What an antibody Fv needs to bind a LiaF-like domain

The binder covers a patch of loops and neighbouring strands where phenylalanines lie among glycines, alanines and a few charged side chains. The target is the cell wall-active antibiotics response LiaF-like C-terminal domain-containing protein of Streptococcus oralis, possibly just one domain of it. All structures and binding outcomes here are predictions from modelling, not measurements.

Target sequence: MEVAFGDAKIYYDNAEMLGDFATLNIEVAFGNATVYVPQHWRVDLKVETSFGAAKADAPVAPTSKTLIIRGEVAFGKLGVVYVK

Starting Fv: VH: DVQLQESGPSLVKPSQTLSLTCSVTGDSVSSRQWSWIRKFPGNRLEYMGFVFISGNTVYNPSLKSRISITRDTSKNQYYLDLNSVTTEDTATYYCANNDFDYWGQGTLVTVSA VL: DIVLTQSPATLSVTPGNSVSLSCRASQSVSDYLHWYQQKSHESPRLLIKYVTQLLSGIPSRFSGSGSGTDFTLSINSVETEDFGMYFCQQDYNGPVTFGGGTKLEIK

In silico complex, binder last:
């Protein structure tokens, strides 16, 4: 998934992960992306950055599933937010 | 330590393609994000675009139909092609990493009949 | 595109005095605002990223402040090597843009 010149919101709040792990590949340029995940997921950020930031909030509940986020951020930010 | 050097013609005629090379030493061209920036007469800087580590590119919308950025891992170089130039493309062209802490020395390209 | 307006265009100062350079954005850039120095016949040199973060090797007499739309680069006790052009740059939204520059020159 590529985000350029704007804001994107990616919702996993109603998603089910069939295995223990899933991977999101994302490239963010000149903009912002926010990934919304269920509270029982752990997020593992493996994102290369230059100017830009990638941050995930800490899990708020015990986790049994892991979302691995890979990719690149340039001139923008990637955020992960846990939702109920 | 990373070093960058621009090379290419100093004079290009209108309607031609401006083609520049950035030679990278001290790191692999495939290990970083790389940009092109230009400075017009009168000190105005314009960001042109970049290539991701993945090889995907993002361009300034003002240049999208005319600009191409590519790279060659075997030569450890990346390139700028700017099509259909006019005298308004006369500028000093810089290559840089996307942290903007390594810059080439710049190369002046004059577009003139 | 986000326009960055720098003022003054030229600032004359005697070495040892302090100066402040202004950068104003046409819309909020949050804290995605960076400062560069460019001396004659040299490439731009990144001084400060994210408003306040000095890069390694940059003298502590340089500092940055501001947020949103109004930003300042301050140089305490200007030294002779500090003369040259200063640019601000944003990467908050849309293509990266630069300010028009402030020339810092000897009085």
């Amino acid at each position: 998934m590529e985000v350029a010149f704007g804001d994107a919101k990616i919702y996993y709040d109603n998603a089910e992960m069939l295995g223990d792990f899933a991977t999101l590949n994302i490239e963010v340029a000149f903009g912002n992306a926010t990934v919304y995940v269920p509270q029982h997921w752990r997020v593992d950020l493996k994102v290369e950055t230059s100017f830009g930031a990638a941050k995930a909030d800490a899990p708020v509940a015990p986790t049994s599933k892991t979302l691995i986020i890979r990719g690149e951020v340039a001139f923008g930010k990637l955020g992960v937010v846990y939702v109920k | 330590d990373v070093q960058l050097q621009e090379s290419g013609p100093s004079l290009v005629k209108p309607s031609q393609t401006l083609s520049l090379t950035c030679s990278v030493t001290g790191d692999s061209v495939s290990s970083r994000q790389w940009s092109w920036i230009r400075k017009f007469p009168g000190n105005r800087l314009e960001y042109m675009g970049f290539v991701f580590i993945s090889g995907n590119t993002v361009y300034n919308p003002s240049l999208k139909s005319r600009i191409s950025i590519t790279r060659d891992t075997s030569k450890n170089q990346y390139y700028l092609d700017l099509n259909s130039v006019t005298t308004e493309d006369t500028a000093t062209y810089y290559c840089a990493n996307n942290d903007f802490d390594y810059w080439g020395q710049g190369t002046l390209v004059t577009v003139s009949a | 595109d986000i326009v960055l307006t720098q003022s003054p265009a030229t600032l004359s100062v005697t070495p040892g005095n302090s100066v402040s350079l202004s950068c104003r954005a046409s819309q909020s850039v949050s804290d995605y605002l960076h400062w560069y120095q460019q001396k004659s016949h040299e490439s731009p040199r990144l001084l400060i990223k994210y408003v306040t973060q000095l890069l390694s090797g940059i003298p502590s007499r340089f500092s940055g402040s501001g947020s949103g739309t109004d930003f300042t680069l301050s140089i305490n006790s200007v030294e002779t090597e500090d003369f040259g052009m200063y640019f601000c740059q944003q990467d908050y939204n849309g293509p990266v843009t630069f300010g028009g520059g402030t020339k810092l020159e000897i009085k």

H: marks the binder's heavy chain and L: its light chain, while unprefixed residues belong to the target. Numbering runs sequentially along each chain. Each round mutates the baseline, meaning the best design so far.

Round 1. Q: L:G94, in CDR-L3, forms a backbone-to-backbone hydrogen bond with F30. How does G to Q at position 94 stack up against the baseline? A: It is predicted to come out ahead, and is carried forward. The glutamine rests against F5 and F30 in place of that bond, probably covering ring surface that glycine cannot reach. The heavy chain adjusts too: H:Q33 gains a hydrogen bond to the V73 backbone, while H:Y47 and H:F50 lose touch with F30.

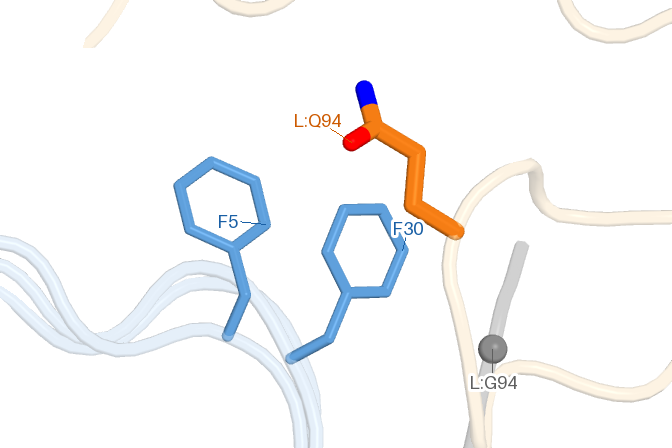
G to Q at L:94 beside F5 and F30, with the old side chain gray, the new one orange and target residues blue. Throughout, dashed lines are the polar contacts of just the one model drawn; the text goes by what most predictions agree on, which may be fewer bonds.

Round 2. Q: L:D91, in CDR-L3, lies against F51 and F75. Does D to E at position 91 make the binder bind better? A: No, predicted binding is worse, and the aspartate stays. Glutamate touches the same rings, but L:K49 loses its hydrogen bond to the F51 backbone. A longer charged side chain may be hard to accommodate among these aromatics.

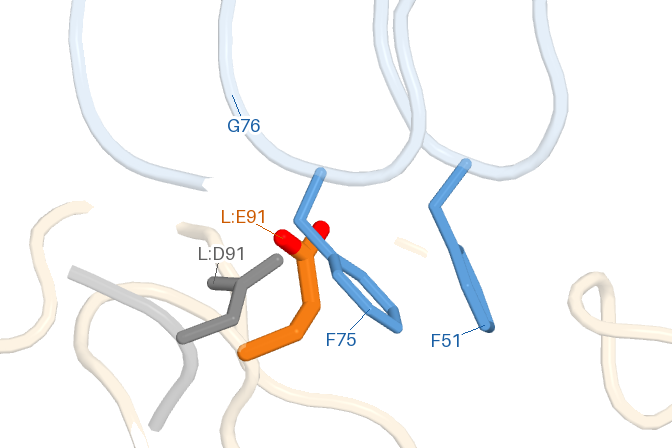
D to E at L:91, with F51, F75 and G76.

Round 3. Q: H:N98 in CDR-H3 touches F75, and L:H34 in CDR-L1 touches F51. What do N to V at position 98 and H to M at position 34 together do to affinity? A: They lower it in the model, so neither is kept. Valine contacts S50, A74 and F75, and methionine still meets F51. The wider contact does not explain the loss, and neither mutation can be blamed individually.

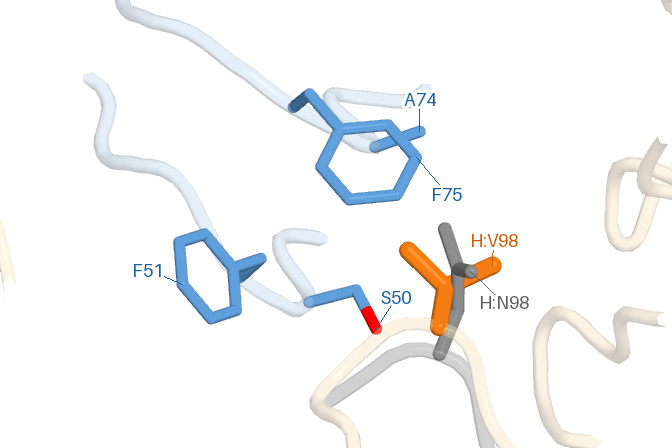
N to V at H:98, with S50, F51, A74 and F75.

Round 4. Q: H:D99, in CDR-H3, sits against S50. Does D to W at position 99 make the association less stable? A: Yes, the complex is predicted to be less stable, and the mutation is dropped. Tryptophan still packs only against S50. A small polar serine probably offers too little surface to reward so large a ring.

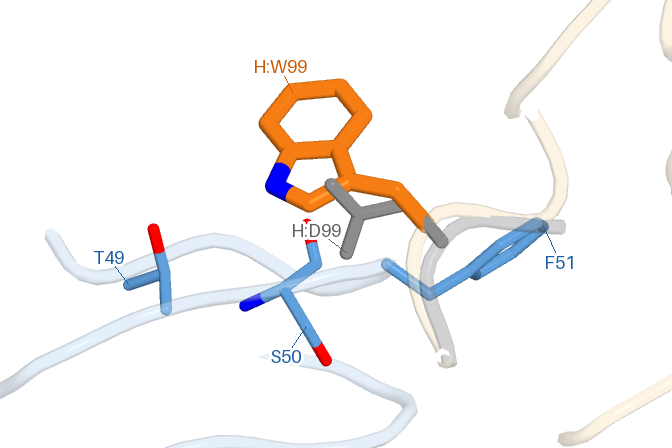
D to W at H:99, with T49, S50 and F51.

Round 5. Q: H:F52 in CDR-H2 spans E27, A29, E72 and A74, while L:H34 touches F51. Would you expect F to K at position 52, with H to W at position 34, to loosen the binder's hold? A: Yes, the predicted hold is far looser, and the baseline stands. The variant cannot be placed reliably on the target, so its contacts are unknown. Losing a flat ring over the alanines could be responsible, as could crowding beside F51.

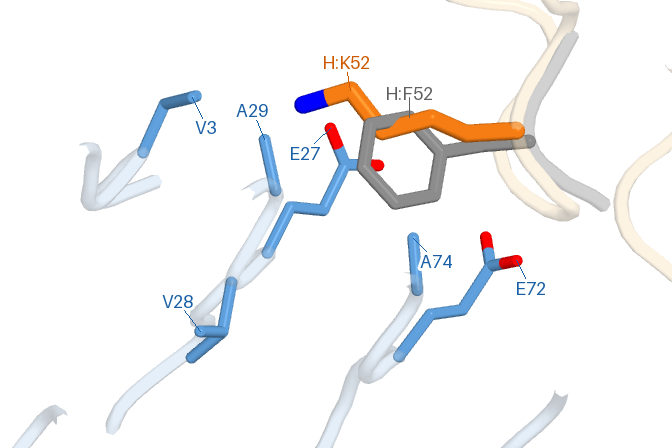
F to K at H:52, laid onto the earlier design's pose, near E27, A29, E72 and A74.

Round 6. Q: H:F52 has those same partners, and H:V58, also in CDR-H2, touches F5. How does a variant with F to L at position 52 and V to T at position 58 compare with the baseline? A: It falls far behind in predicted binding and is discarded. Leucine keeps only E72, and threonine meets F30 instead of F5. The lost aromatic coverage is a plausible cause, though the more polar residue at H:58 may share the blame.

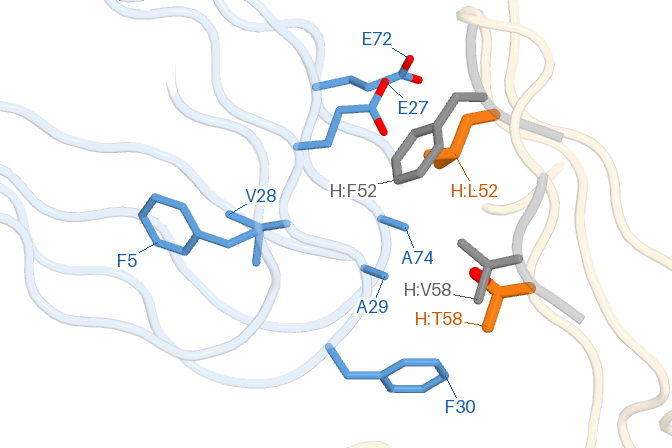
F to L at H:52 and V to T at H:58, with F5, E27, A29, F30, E72 and A74.

Round 7. Q: H:N56, in CDR-H2, leans on E27 and hydrogen-bonds to it. Does N to Q at position 56 improve binding? A: No, computed binding stays about the same, so asparagine remains. Glutamine only grazes M1, V3 and E27. The lost hydrogen bond seems to be worth little, perhaps because water can readily replace it.

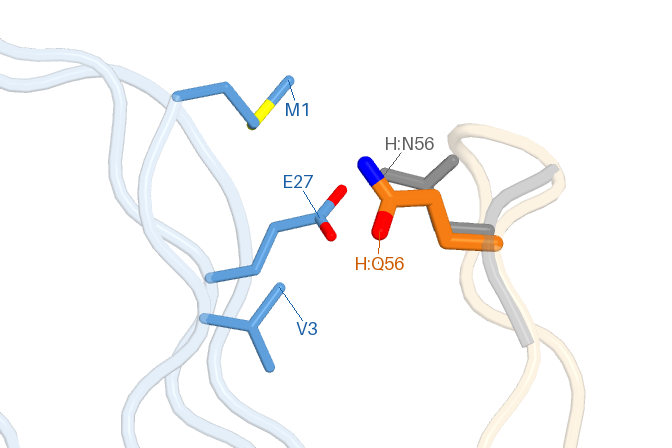
N to Q at H:56, with M1, V3 and E27.

Round 8. Q: L:H34 rests against F51. What does H to Y at position 34, on its own, do to affinity? A: It lowers predicted affinity and is not adopted. Tyrosine still meets F51, and nearby L:Y32 picks up N32, so the contacts give no clear cause. Since the methionine and tryptophan variants also lost ground, albeit with other mutations present, the site may favor histidine's compact, polar ring.

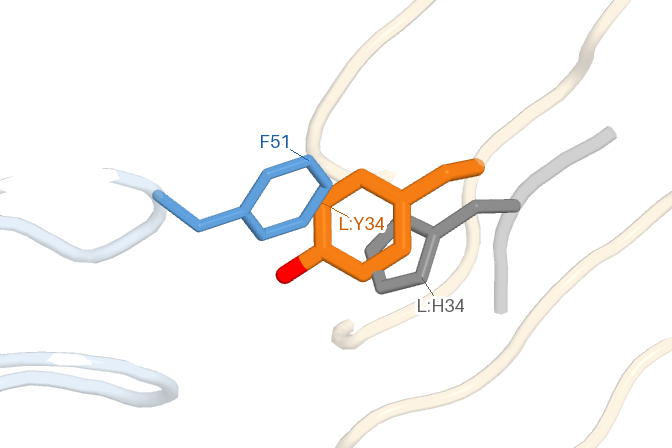
H to Y at L:34, beside F51.

Round 9. Q: H:I53, in CDR-H2, packs against E48 and E72, and its backbone hydrogen-bonds to E72. Does I to H at position 53 destabilize the association? A: Yes, modelled stability falls, and isoleucine stays. Histidine keeps these contacts and adds a hydrogen bond to E72. That bond may not repay the cost of stripping water from polar groups, or isoleucine may simply fit the glutamates' carbon stems better.

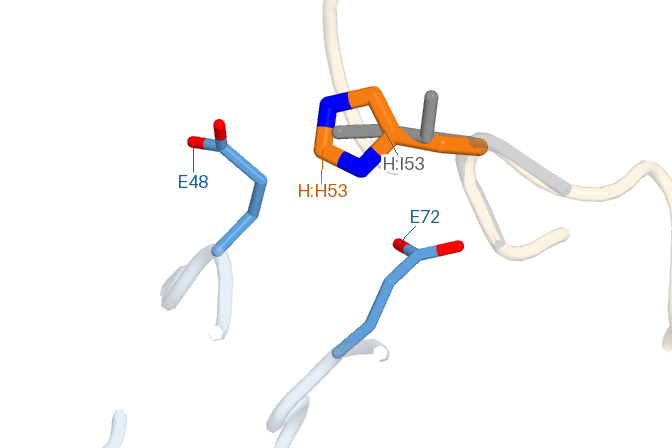
I to H at H:53, with E48 and E72.

Round 10. Q: L:V96, in CDR-L3, touches F30 and F75. Would you expect V to I at position 96 to loosen the hold? A: No, it is predicted to tighten it, and this becomes the baseline. Isoleucine meets the same rings, and its extra carbon probably fills the space beside them more snugly. Nearby, L:Y92 gains a backbone-to-backbone hydrogen bond with G31 and H:V58 reaches F30, while L:D91 loses contact with F51.

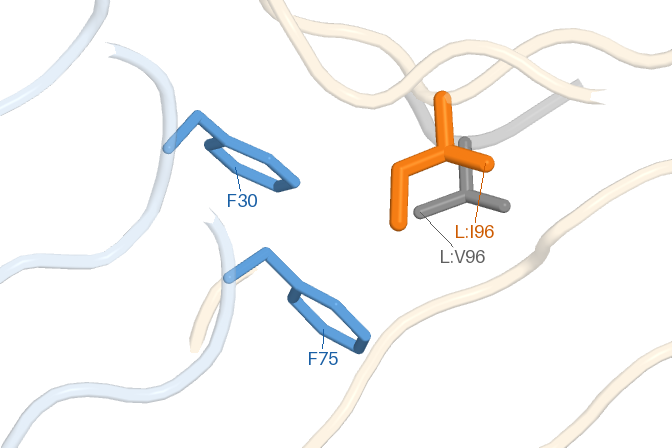
V to I at L:96, with F30 and F75.

Round 11. Q: L:Y32, in CDR-L1, lies against G31, G76 and K77 and hydrogen-bonds to the G31 backbone. How does Y to F at position 32 measure up to the baseline? A: It is roughly level in predicted binding, so the baseline is unchanged. Phenylalanine gives up the hydrogen bond, keeps the packing and also touches N32. The ring appears to matter more than its hydroxyl.

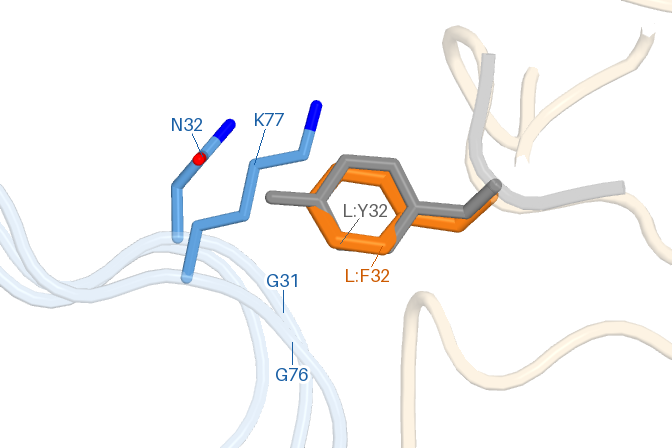
Y to F at L:32, with G31, N32, G76 and K77.

Round 12. Q: H:S35, in CDR-H1, only brushes F75. Does S to R at position 35 make the binder bind better? A: No, it is predicted to bind far worse, and serine is retained. Arginine presses against F75, while H:N98 trades that ring for S50. A long, charged side chain probably crowds this largely hydrophobic part of the interface.

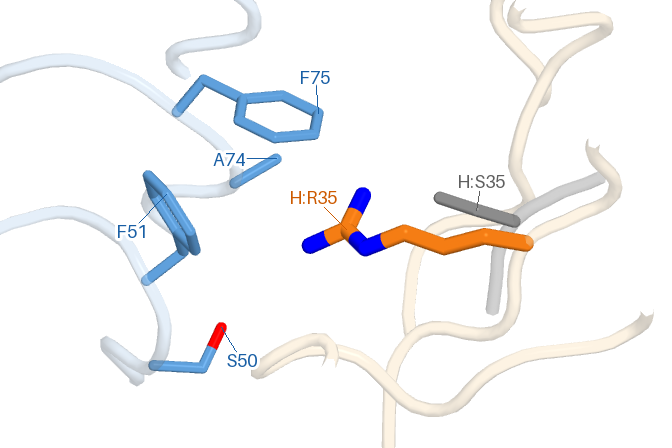
S to R at H:35, with S50, F51, A74 and F75.

Round 13. Q: L:Y32 has the contacts described in round 11, while L:D91 now touches F75 and shares a backbone hydrogen bond with G31. What do Y to F at position 32 and D to T at position 91 do to affinity? A: They raise predicted affinity, and both enter the baseline. Phenylalanine packs as in round 11, threonine keeps F75 without the backbone bond, and L:Y50 gains contact with F51. Because the phenylalanine alone was neutral, threonine is the likely source of the gain, though it is tested only in this pair. Removing a charge beside F75 may help, which would also fit glutamate's poor showing in round 2.

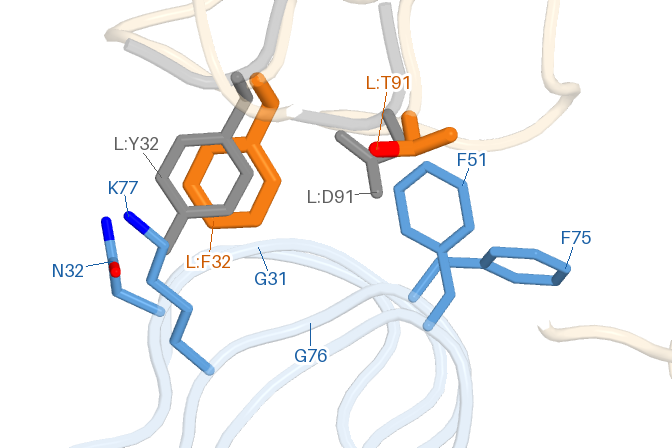
Y to F at L:32 and D to T at L:91, with G31, N32, F51, F75, G76 and K77.

Round 14. Q: H:N98 rests on F75. Does N to D at position 98 make the association less stable? A: Yes, predicted stability drops, and the mutation is set aside. Aspartate touches S50 instead of F75, and H:Q33 loses its bond to the V73 backbone. New light-chain hydrogen bonds to the backbones of F75 and G6 do not compensate. Charge seems unwelcome here, although the uncharged valine variant of round 3 also fell behind.

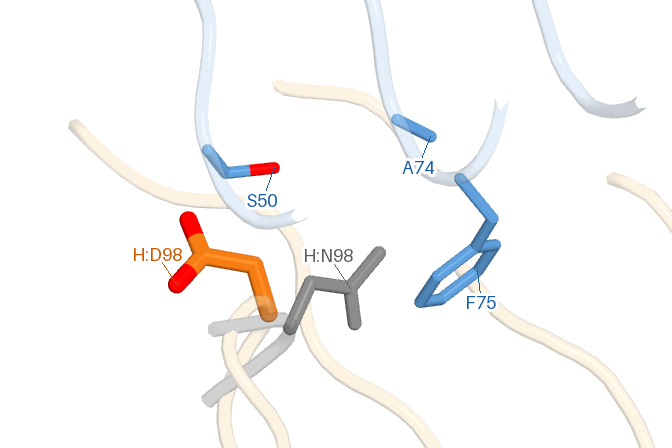
N to D at H:98, with S50, A74 and F75.

Round 15. Q: L:Y50, in CDR-L2, packs against F51 and K77 and hydrogen-bonds to the F75 backbone. Would you expect Y to F at position 50 to loosen the hold? A: No, the modelled hold is about the same, and tyrosine stays. Phenylalanine loses the bond but keeps both packing partners and adds G52. As at L:32, the ring seems to do most of the work.

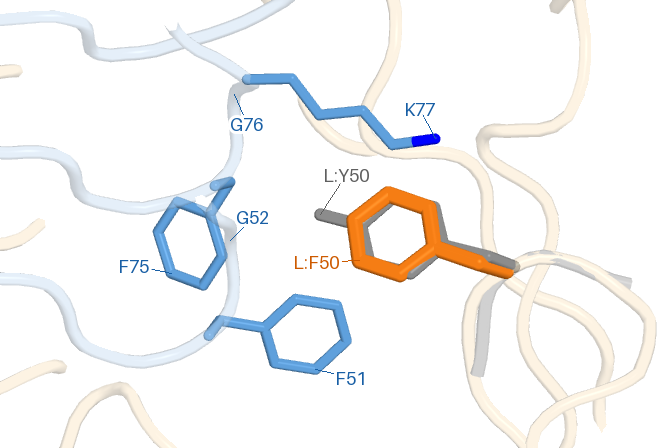
Y to F at L:50, with F51, G52, F75, G76 and K77.

Round 16. Q: H:S54, in CDR-H2, hydrogen-bonds to E27 and, through its backbone, to E72. Where does S to K at position 54 stand against the baseline? A: It is predicted to be about even and is not carried forward. The backbone bond survives, the E27 bond goes, and lysine forms no salt bridge with either glutamate. This side chain appears to contribute little.

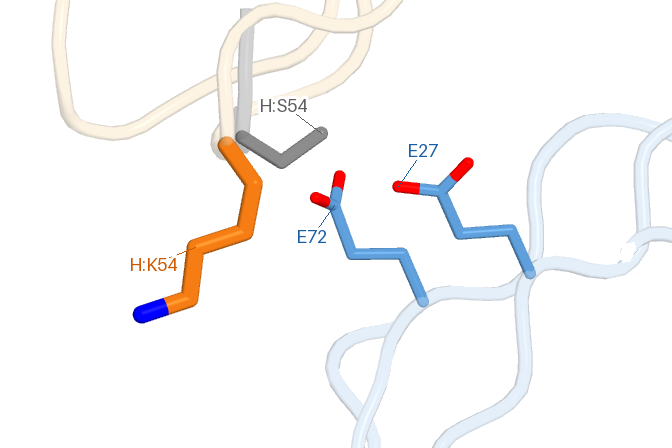
S to K at H:54, with E27 and E72.

Round 17. Q: L:K49, a framework residue, lies along F51 and hydrogen-bonds to its backbone. Does K to V at position 49 improve binding? A: No, predicted binding is far worse, so lysine stays. Valine still touches F51 but cannot make the side-chain hydrogen bond, and a new bond from L:Y50 to that backbone does not rescue it. Lysine probably suits the site because its long stem can follow the ring while its amine reaches the backbone.

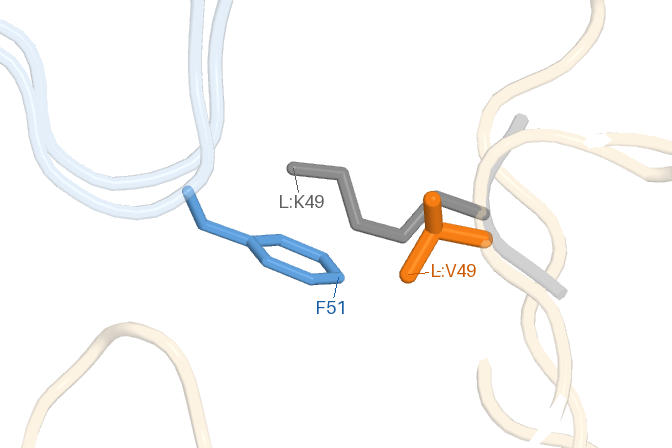
K to V at L:49, beside F51.

The best design overall is the baseline from round 13, which has a confidently modelled interface and is predicted to bind far better than the start. Its mutations are all in the light chain: Y to F at position 32, D to T at position 91, G to Q at position 94 and V to I at position 96.

Final Fv: VH: DVQLQESGPSLVKPSQTLSLTCSVTGDSVSSRQWSWIRKFPGNRLEYMGFVFISGNTVYNPSLKSRISITRDTSKNQYYLDLNSVTTEDTATYYCANNDFDYWGQGTLVTVSA VL: DIVLTQSPATLSVTPGNSVSLSCRASQSVSDFLHWYQQKSHESPRLLIKYVTQLLSGIPSRFSGSGSGTDFTLSINSVETEDFGMYFCQQTYNQPITFGGGTKLEIK

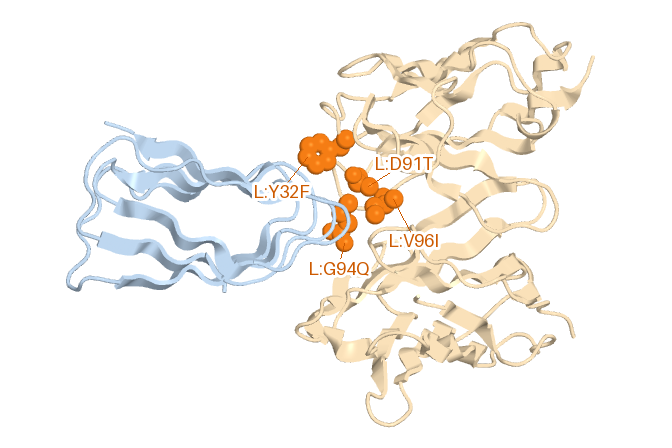
The whole final complex, with the target pale blue, the binder pale orange and the side chains that differ from the start as orange spheres.

The predictions favor a binder that fits closely around the target's F30, F51 and F75. In CDR-L3, that means uncharged side chains of moderate size: glutamine at L:94 against F30, isoleucine at L:96 against F30 and F75, and probably threonine at L:91. Beside F51, they favor lysine at L:49 and histidine at L:34, with tyrosine or phenylalanine serving equally at L:50 and L:32.

On the heavy chain, the models favor a small residue at H:35, asparagine at H:98, aspartate over tryptophan at H:99 and isoleucine over histidine at H:53. Phenylalanine at H:52 looks worth keeping, although it is only ever replaced alongside another mutation. H:54 and H:56 tolerate the changes tried. The things to avoid are new charge near F75, larger rings at L:34 and H:99, and shortening L:49. An added contact or hydrogen bond is not, by itself, a sign of better predicted binding.